The patch this antibody covers on the crossover junction endodeoxyribonuclease RuvC, from Candidatus Jorgensenbacteria, has three parts: a stretch of strand, a loop and a neighbouring helix. The heavy chain lies along the strand, the light chain meets the helix, and they share the loop.

Target sequence: MIILGIDPGTVRIGIGVLEKRGGELLYKKSGLLEVGGGTDDATKLLRMERSLKKLIKEVKPERAGVEMLFFSKNKKTALAVGQARGVIIKTLVECGVPFVEISPIDTKIAVTGSGSSGKVAVAKMVSMILKSSFVGVVDDATDALAIAIAVSQKTLAERAEDGNRL

Starting antibody Fv: VH: DVQLQESGPSLVKPSQTLSLTCSVTGDSINKNYWSWIRKFPGNRLEYMGYVSFDDGTFYNPSLKSRISITRDTSKNQYYLDLNSVTTEDTATYYCANGQMEYWGQGTLVTVSA VL: DIVLTQSPATLSVTPGNSVSLSCRASQSVDAYLHWYQQKSHESPRLLIKYADVRESGIPSRFRGRGRGTRFRLSINSVETEDFGMYFCQQSKKRNLTFGGGTKLEIK

Computed backbone of the complex, before any changes:
């Protein structure tokens, strides 16, 4: 089963791809979709959609996870991230990719066993679980892999509950 | 197993463009992003940038106006172009995968009149 | 950019003795600090990732420690195969940076 994790952003999107084969998780892909900065919002959203569609066509994920929006005090940043998430979700639906939304806390629990873990602890555990170094990878991409790990652990009951929330 | 190999000229004249190829075997360049790193004669390493699987790029700001990293998926290769070189660009150039787990053996490029 | 300062520049040691190499960052990199070995005419080889996690196949005599701005690589009972260059590298920011290196040489 090919699983896609997505960490949304306004300038770049964190991407993580795993293959679940039996009880094993195999690293397939990680990185950033560079959708651009300093351009107008409509152009960014269009590039985001195009880049994500290209990725989905190449990877052919059977399941995806998108990080839940955790609002900050900065309303402008929260609005921009919300717009990006809207485009990502629309693109997944158009491409027929089933997805779930995963909270940052649940992602941390799935990867480290603790919801209070810092980003570097998550990166360490992702490296150990997937048996890859990731020393050239920033936290956006390892966060996306962590989301994919969390999706791989979702049960049928949890998927049904999450699906009804949308 | 993944292997990377740099190829290109060992000598480039000032003001010319340095062009290098990285050939990848054992993995598809569509599955990852791919980096260039260089090591100066004083043993100083500099990260140059990457090209992503969607042709997105990141370039070291000190090189941004001179550097281009591109790829050709049909040949499973990616490329470095560094414009307007000077003697200060003399270095050993390495290609590496995005995780920096696999490195090429490096190629020495001398910039000299 | 995050500047990594390694010391000493050169370290002479008799095989069998233990050594410690230092890397200092100009700002916090948390534990996004990694160590490489580079022998003559070879590409860099990853030794330690995330300050203290040994890469697969790296002998237990190599140990990393540190967090924030101060990091050390220890080599217990240095062997003849350990001589060469050692670099630290940070991945806290997308513009990755390396330390200036420490040359480990036979005394």
């Amino acid at each position: 089963m090919i699983i896609l994790g997505i960490d949304p952003g306004t300038v770049r999107i964190g991407i993580g791809v795993l293959e679940k084969r039996g009880g094993e998780l195999l690293y397939k892909k990680s990185g950033l979709l560079e959708v651009g900065g300093g351009t107008d919002d409509a152009t960014k959203l269009l590039r985001m959609e195009r880049s994500l569609k290209k990725l989905i066509k190449e990877v052919k994920p059977e399941r995806a996870g998108v990080e839940m929006l955790f609002f900050s005090k900065n309303k402008k940043t929260a609005l921009a991230v919300g717009q990006a998430r809207g485009v990502i979700i629309k693109t997944l639906v158009e491409c027929g990719v089933p997805f779930v939304e995963i909270s940052p806390i649940d992602t941390k629990i799935a990867v480290t066993g603790s919801g209070s873990s810092g980003k570097v602890a998550v990166a360490k555990m992702v490296s150990m679980i997937l048996k890859s170094s990731f020393v050239g990878v920033v936290d956006d991409a390892t966060d996306a892999l962590a989301i994919a790990i969390a999706v791989s652990q979702k049960t049928l009951a949890e998927r049904a509950e999450d699906g009804n929330r949308l | 197993d993944v292997q990377l190999q740099e190829s290109g000229p060992s000598l480039v004249k000032p003001s010319q463009t340095l062009s290098l190829t990285c050939s990848v075997t054992g993995d598809s360049i569509n599955k990852n992003y791919w980096s260039w790193i260089r090591k100066f004669p004083g043993n100083r390493l500099e990260y140059m940038g990457y090209v992503s699987f969607d042709d997105g790029t990141f370039y070291n700001p000190s090189l941004k106006s001179r550097i281009s990293i591109t790829r050709d998926t049909s040949k499973n290769q990616y490329y470095l172009d560094l414009n307007s070189v000077t003697t200060e660009d003399t270095a050993t150039y390495y290609c590496a995968n995005g995780q920096m787990e696999y490195w090429g053996q490096g190629t020495l490029v001398t910039v000299s009149a | 950019d995050i500047v990594l300062t390694q010391s000493p520049a050169t370290l002479s040691v008799t095989p069998g003795n233990s050594v410690s190499l230092s890397c200092r960052a100009s700002q916090s990199v948390d534990a996004y600090l990694h160590w490489y070995q580079q022998k003559s005419h070879e590409s860099p080889r990853l030794l330690i990732k995330y300050a203290d996690v040994r890469e697969s196949g790296i002998p237990s005599r190599f140990r990393g420690r540190g967090r924030g701005t101060r990091f050390r690589l220890s080599i217990n009972s240095v062997e003849t195969e350990d001589f060469g260059m050692y670099f630290c590298q940070q991945s806290k920011k997308r513009n990755l940076t390396f330390g200036g290196g420490t040359k480990l040489e036979i005394k």

All structures and binding changes here are computed, and none has been checked by experiment. Numbering runs sequentially along each chain. Each step mutates the template, meaning the best design so far.

Q: Heavy-chain Asn30 hydrogen-bonds through its backbone to target Lys29, heavy-chain Tyr50 bonds to target Glu34, and light-chain Asp52 forms a salt bridge with target Lys124. Would the antibody bind better or worse after Asn30Tyr, Tyr50Met and Asp52Lys?

A: Much worse, the prediction says, and no reliable pose emerges. Methionine cannot replace the hydroxyl, and lysine would face another positive charge, but either explanation is a guess when three mutations arrive together.

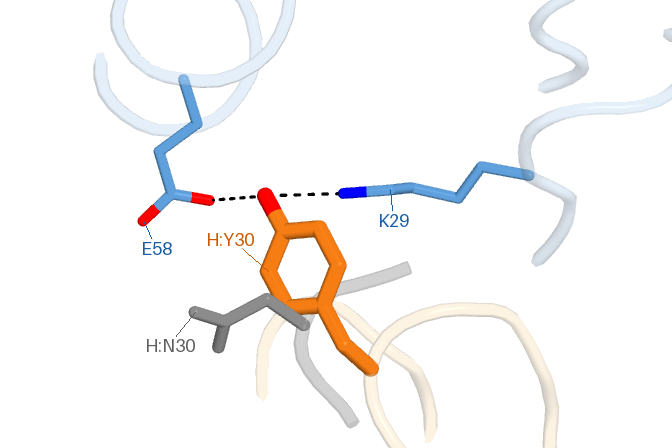
Heavy-chain Asn30Tyr near target Lys29 and Glu58, with the old side chain gray, the new one orange and target residues blue. In every panel, a dashed line is a polar contact in that particular model; the text follows the consensus of the predictions, so the two can differ.

Q: Light-chain Tyr50 rests on target Ala123 and Lys124 and hydrogen-bonds to the Phe134 backbone. Is binding lost with Tyr50His?

A: Yes, predicted binding declines sharply. Histidine keeps only the Lys124 contact, and light-chain Tyr32 loses its bond to the target Val120 backbone. The smaller ring probably cannot span helix and loop.

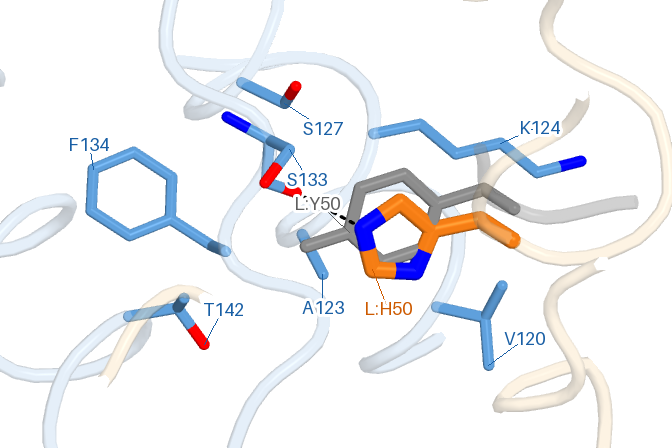
Light-chain Tyr50His with target Ala123, Lys124 and Phe134.

Q: Heavy-chain Gln99 touches target Tyr27 and Phe134 and hydrogen-bonds to Tyr27, Ser133, Val135 and Gly136. Should I expect Gln99Asn to boost binding?

A: Yes, a boost is predicted, and the mutation joins the template. Asparagine gives up Tyr27 and Gly136 in this model but bonds to target Ser132, while heavy-chain Met100 gains contact with Val135. The shorter amide may fit more snugly against the loop.

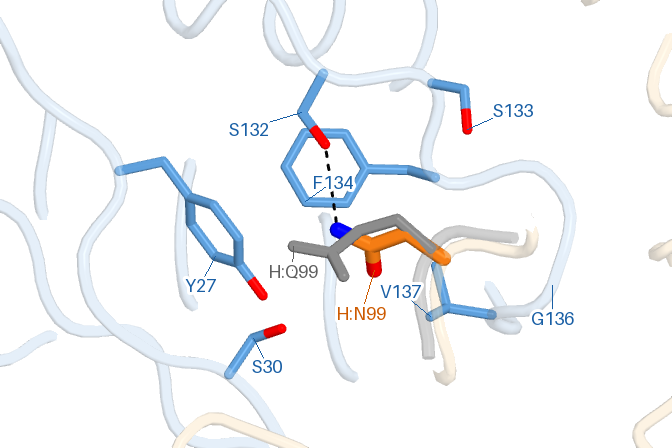
Heavy-chain Gln99Asn with target Tyr27, Ser132, Ser133 and Phe134.

Q: Heavy-chain Tyr33 contacts target Gly31, Gly136 and Val137, heavy-chain Asn99 holds the loop from Ser132 to Val135, and light-chain Tyr50 links helix and loop. Do Tyr33Leu, Asn99Asp and Tyr50Lys impair binding?

A: Yes, severely in the prediction, which finds no dependable pose. Losing light-chain Tyr50 is a plausible cause, especially with lysine placed beside target Lys124, but nothing separates the three mutations.

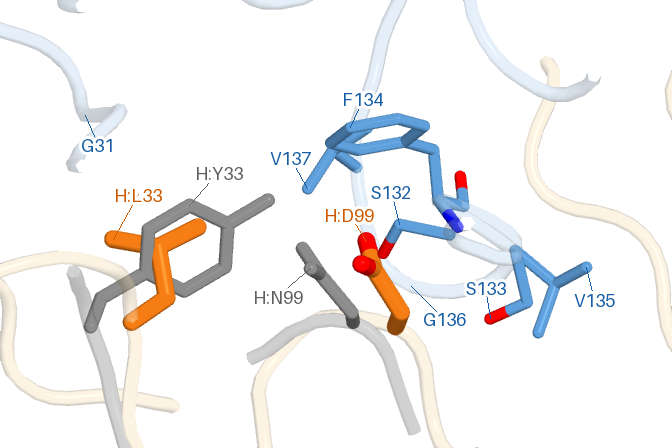
Heavy-chain Asn99Asp and Tyr33Leu, overlaid on the template's pose, with target Gly31 and Ser132 through Val137.

Q: Heavy-chain Phe53 sits on target Ile15, Gly31 and Leu33, heavy-chain Met100 on Val135 and Gly136, and light-chain Ala31 on Val120. Does binding rise after Phe53Tyr, Met100Val and Ala31Val?

A: No, computed binding falls steeply, and the pose becomes uncertain. A hydroxyl on a greasy patch or branched side chains in tight spots could be responsible, though no contacts are available to tell.

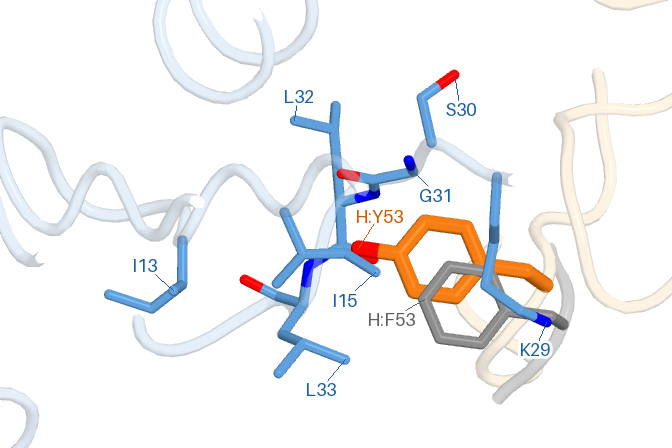
Heavy-chain Phe53Tyr, overlaid on the template's pose, with target Ile15, Gly31 and Leu33.

Q: Heavy-chain Tyr33 and Asn99 both grip the target loop, and light-chain Tyr32 leans on target Val120. Would binding be better or worse after Tyr33Asp, Asn99Gln and Tyr32Phe?

A: Worse, according to the model. Phe32 touches more of the target, and Gln99 still bonds to Ser132, but Asp33 only grazes the strand. Losing bulk there and undoing the asparagine may both contribute.

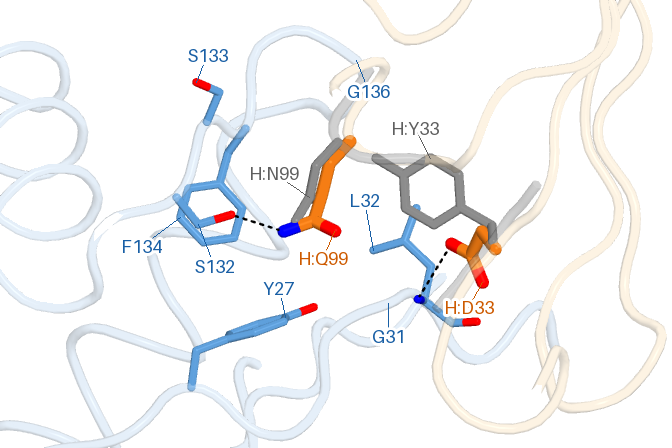
Heavy-chain Asn99Gln and Tyr33Asp with target Tyr27, Gly31, Ser132 and Phe134.

Q: Heavy-chain Lys31 lies against target Tyr27 and Lys28 and pairs backbone to backbone with Ser30. Is binding lost with Lys31Asn?

A: No, predicted binding is about the same, and the template keeps its lysine. Asparagine retains only the backbone bond. Perhaps the lost packing is offset by removing a positive charge near Lys28.

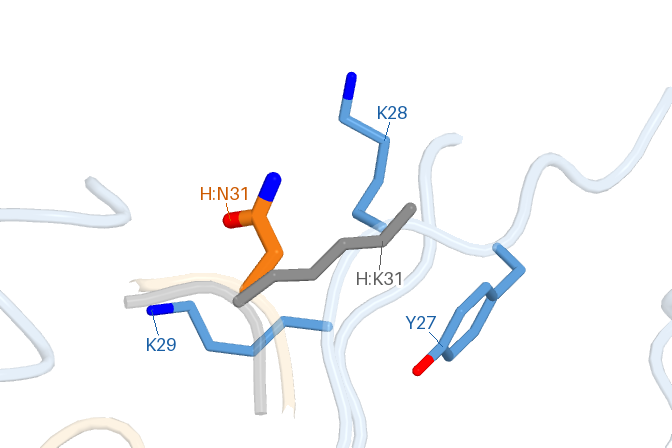
Heavy-chain Lys31Asn with target Tyr27, Lys28 and Lys29.

Q: Heavy-chain Asp54 touches target Leu33, heavy-chain Gly56 has no stable contact, and light-chain Tyr50 reaches Ala123, Lys124 and the loop backbone. Should I expect Asp54Met, Gly56Asp and Tyr50Val to boost binding?

A: No, expect a large decline. Met54 spreads over target Leu33, Ser51, Lys54 and Leu55, but Asp56 meets the likewise negative Glu34, and heavy-chain Phe53 slips off Gly31 and Leu33. Val50 keeps only Lys124, as histidine did, so the missing tyrosine is again a suspect.

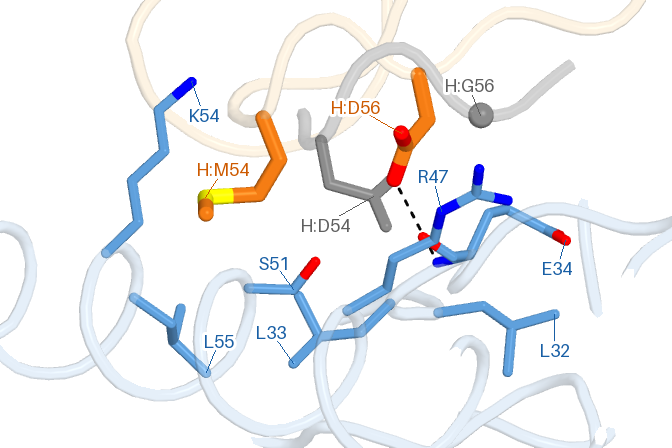
Heavy-chain Asp54Met and Gly56Asp with target Leu33, Glu34, Ser51 and Lys54.

Q: Light-chain Tyr32 rests on target Val120. Does Tyr32Ile impair binding?

A: Yes, modelled binding is impaired. Isoleucine still touches Val120 and light-chain Ser91 gains a bond to the target Val135 backbone, but light-chain Tyr50 loses its bond to the Ser133 backbone. A flat ring may support this corner better than a branched side chain.

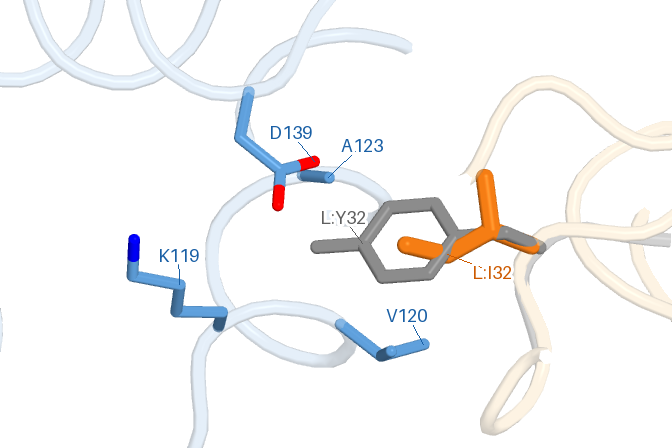
Light-chain Tyr32Ile with target Lys119, Val120, Ala123 and Asp139.

Q: Light-chain Ala31 also touches target Val120. Does binding rise after Ala31Val alone?

A: No, it is predicted to fall. Valine adds contact with target Lys124, but light-chain Tyr32 shifts from Val120 to Ala123. The extra bulk seems to displace its neighbour.

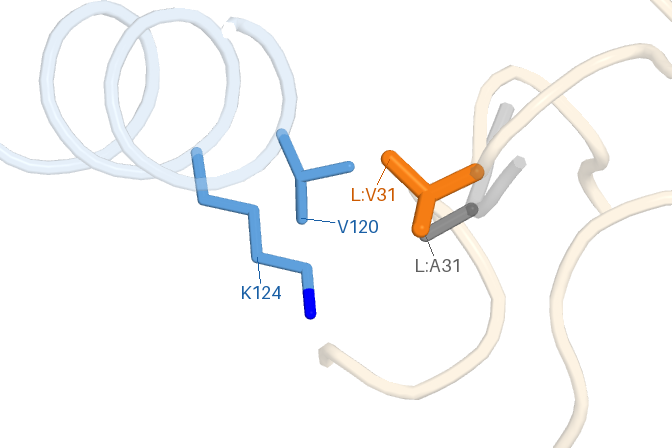
Light-chain Ala31Val with target Val120 and Lys124.

Q: On the heavy chain, Tyr33 contacts target Gly31, Gly136 and Val137, Phe53 covers Ile15, Gly31 and Leu33, and Asp54 touches Leu33. Would binding be better or worse after Tyr33Leu, Phe53Leu and Asp54Asn?

A: Better, by the prediction, and all three enter the template. Leu33 nestles against target Leu32 and Val137, Leu53 stays on Ile15 and pairs with the Leu32 backbone, and Asn54 bonds to Ser51 and the Glu34 backbone. Heavy-chain Gly98 also gains a backbone bond with target Gly136. Smaller hydrophobic side chains and a neutral amide may let the antibody settle closer, though the credit belongs to the set.

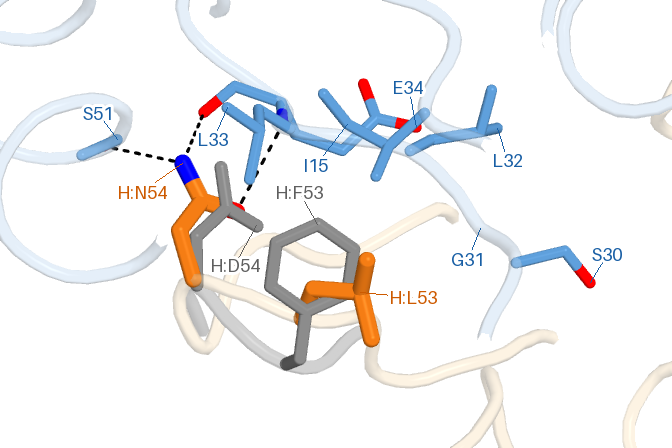
Heavy-chain Phe53Leu and Asp54Asn with target Ile15, Leu32, Glu34 and Ser51.

Q: Heavy-chain Leu53 lies on target Ile15, Lys29 and Gly31, while heavy-chain Gly98 and light-chain Gln89 bond to the backbone of target Gly136 and Val135, respectively. Is binding lost with Leu53Glu, Gly98Ile and Gln89Thr?

A: Yes, predicted binding drops heavily, with no trustworthy pose. Charge against Ile15, crowding at the loop or a side chain too short to reach Val135 could each be at fault.

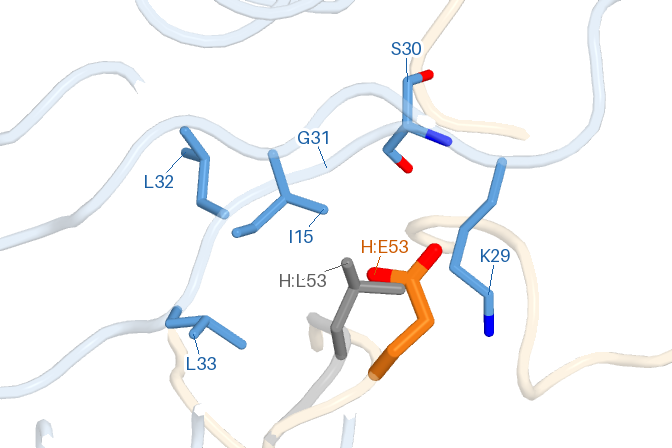
Heavy-chain Leu53Glu, overlaid on the template's pose, with target Ile15, Lys29 and Gly31.

Q: Heavy-chain Asn99 touches target Phe134 and hydrogen-bonds to Ser132, Ser133 and Val135. Should I expect Asn99Val to boost binding?

A: No, expect a steep decline. Valine keeps Ser133 and Phe134 but loses the other bonds, and heavy-chain Glu101 loses contacts with Ser132 and Ser133. This spot appears to need a polar side chain.

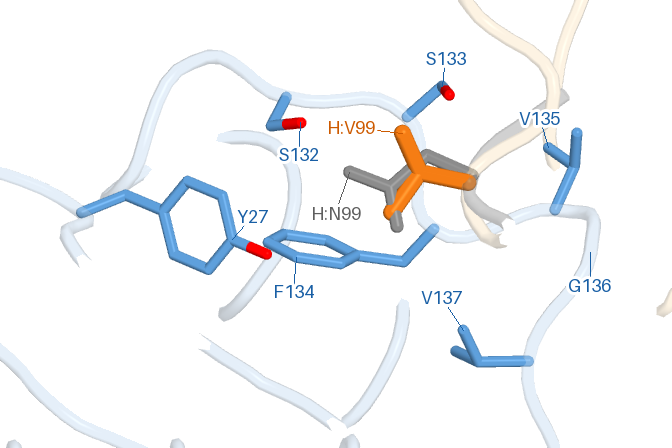
Heavy-chain Asn99Val with target Ser132 through Val135.

Q: Heavy-chain Tyr50 hydrogen-bonds to target Glu34, heavy-chain Gly56 just brushes it, and light-chain Ser91 skims Val135, Val137 and Val138. Do Tyr50Ile, Gly56Met and Ser91Thr impair binding?

A: Yes, greatly in the model, which cannot place the antibody with confidence. As in the first step, the hydroxyl that binds Glu34 is gone, but the two enlarged side chains could also matter.

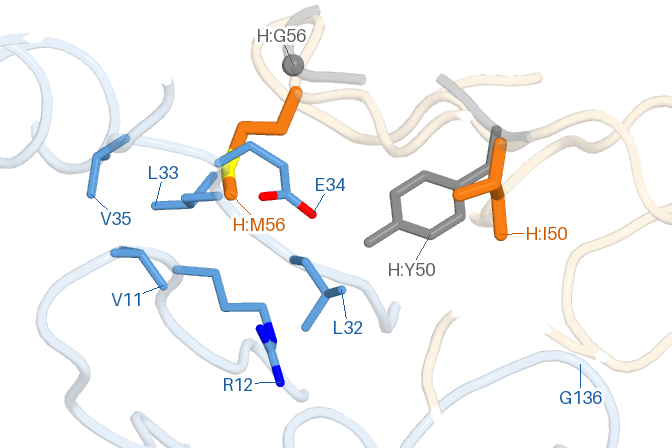
Heavy-chain Tyr50Ile and Gly56Met, overlaid on the template's pose, with target Arg12, Leu33 and Glu34.

Q: Heavy-chain Lys31 still touches target Tyr27 and Lys28 and pairs with the Ser30 backbone. Does binding rise after Lys31Asn on the present template?

A: Yes, predicted binding rises, and the mutation is kept. Again only the backbone bond remains, while heavy-chain Ser52 loses a bond to target Leu32 and heavy-chain Leu53 leaves Lys29. The contacts do not explain the gain. Since this mutation was neutral earlier, its value may depend on the changes at heavy-chain 33, 53 and 54.

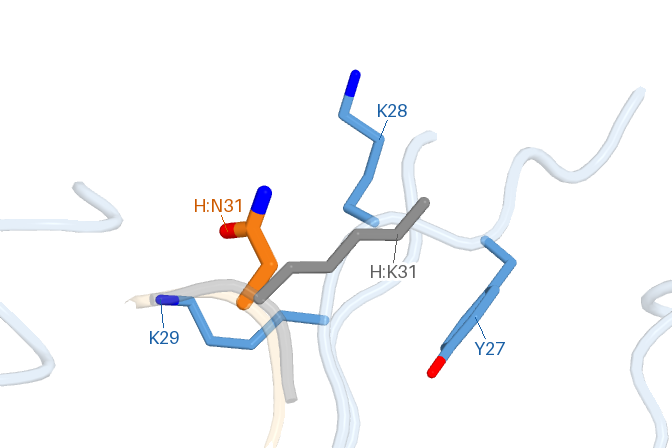
Heavy-chain Lys31Asn with target Tyr27, Lys28 and Lys29.

The best design overall carries heavy-chain Lys31Asn, Tyr33Leu, Phe53Leu, Asp54Asn and Gln99Asn, with the light chain unchanged. It is predicted to bind far better than the start, and its modelled interface is confident.

Final antibody Fv: VH: DVQLQESGPSLVKPSQTLSLTCSVTGDSINNNLWSWIRKFPGNRLEYMGYVSLNDGTFYNPSLKSRISITRDTSKNQYYLDLNSVTTEDTATYYCANGNMEYWGQGTLVTVSA VL: DIVLTQSPATLSVTPGNSVSLSCRASQSVDAYLHWYQQKSHESPRLLIKYADVRESGIPSRFRGRGRGTRFRLSINSVETEDFGMYFCQQSKKRNLTFGGGTKLEIK

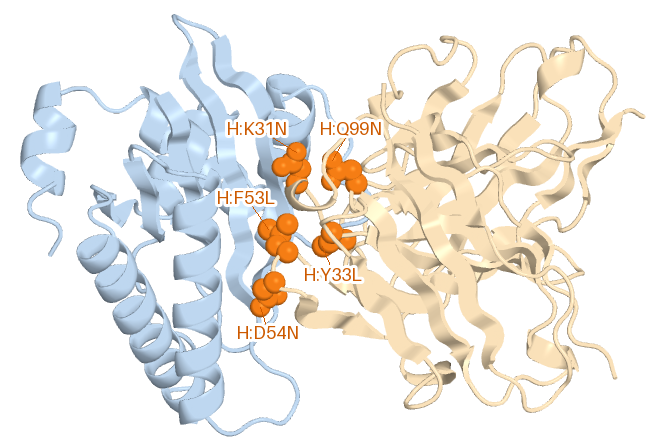
The final complex, with the target pale blue, the antibody pale orange and side chains that differ from the start as orange spheres.

Along the target strand, the predictions favor backbone pairing, backed by leucines at heavy-chain 33 and 53 and asparagines at 31 and 54. At the target loop, they favor a short amide at heavy-chain 99 that can bond to Ser132. At the helix, they favor a small light-chain residue 31 and tyrosines at light-chain 32 and 50, the latter bridging to the loop. Heavy-chain Tyr50 against target Glu34 and light-chain Asp52 against target Lys124 look worth keeping, although neither was mutated alone.

They disfavor valine at heavy-chain 99 or light-chain 31, isoleucine at light-chain 32, and every replacement tried for light-chain Tyr50. Less certainly, they argue against acidic side chains at heavy-chain 33 or 53 and added bulk at heavy-chain Gly56 or Gly98.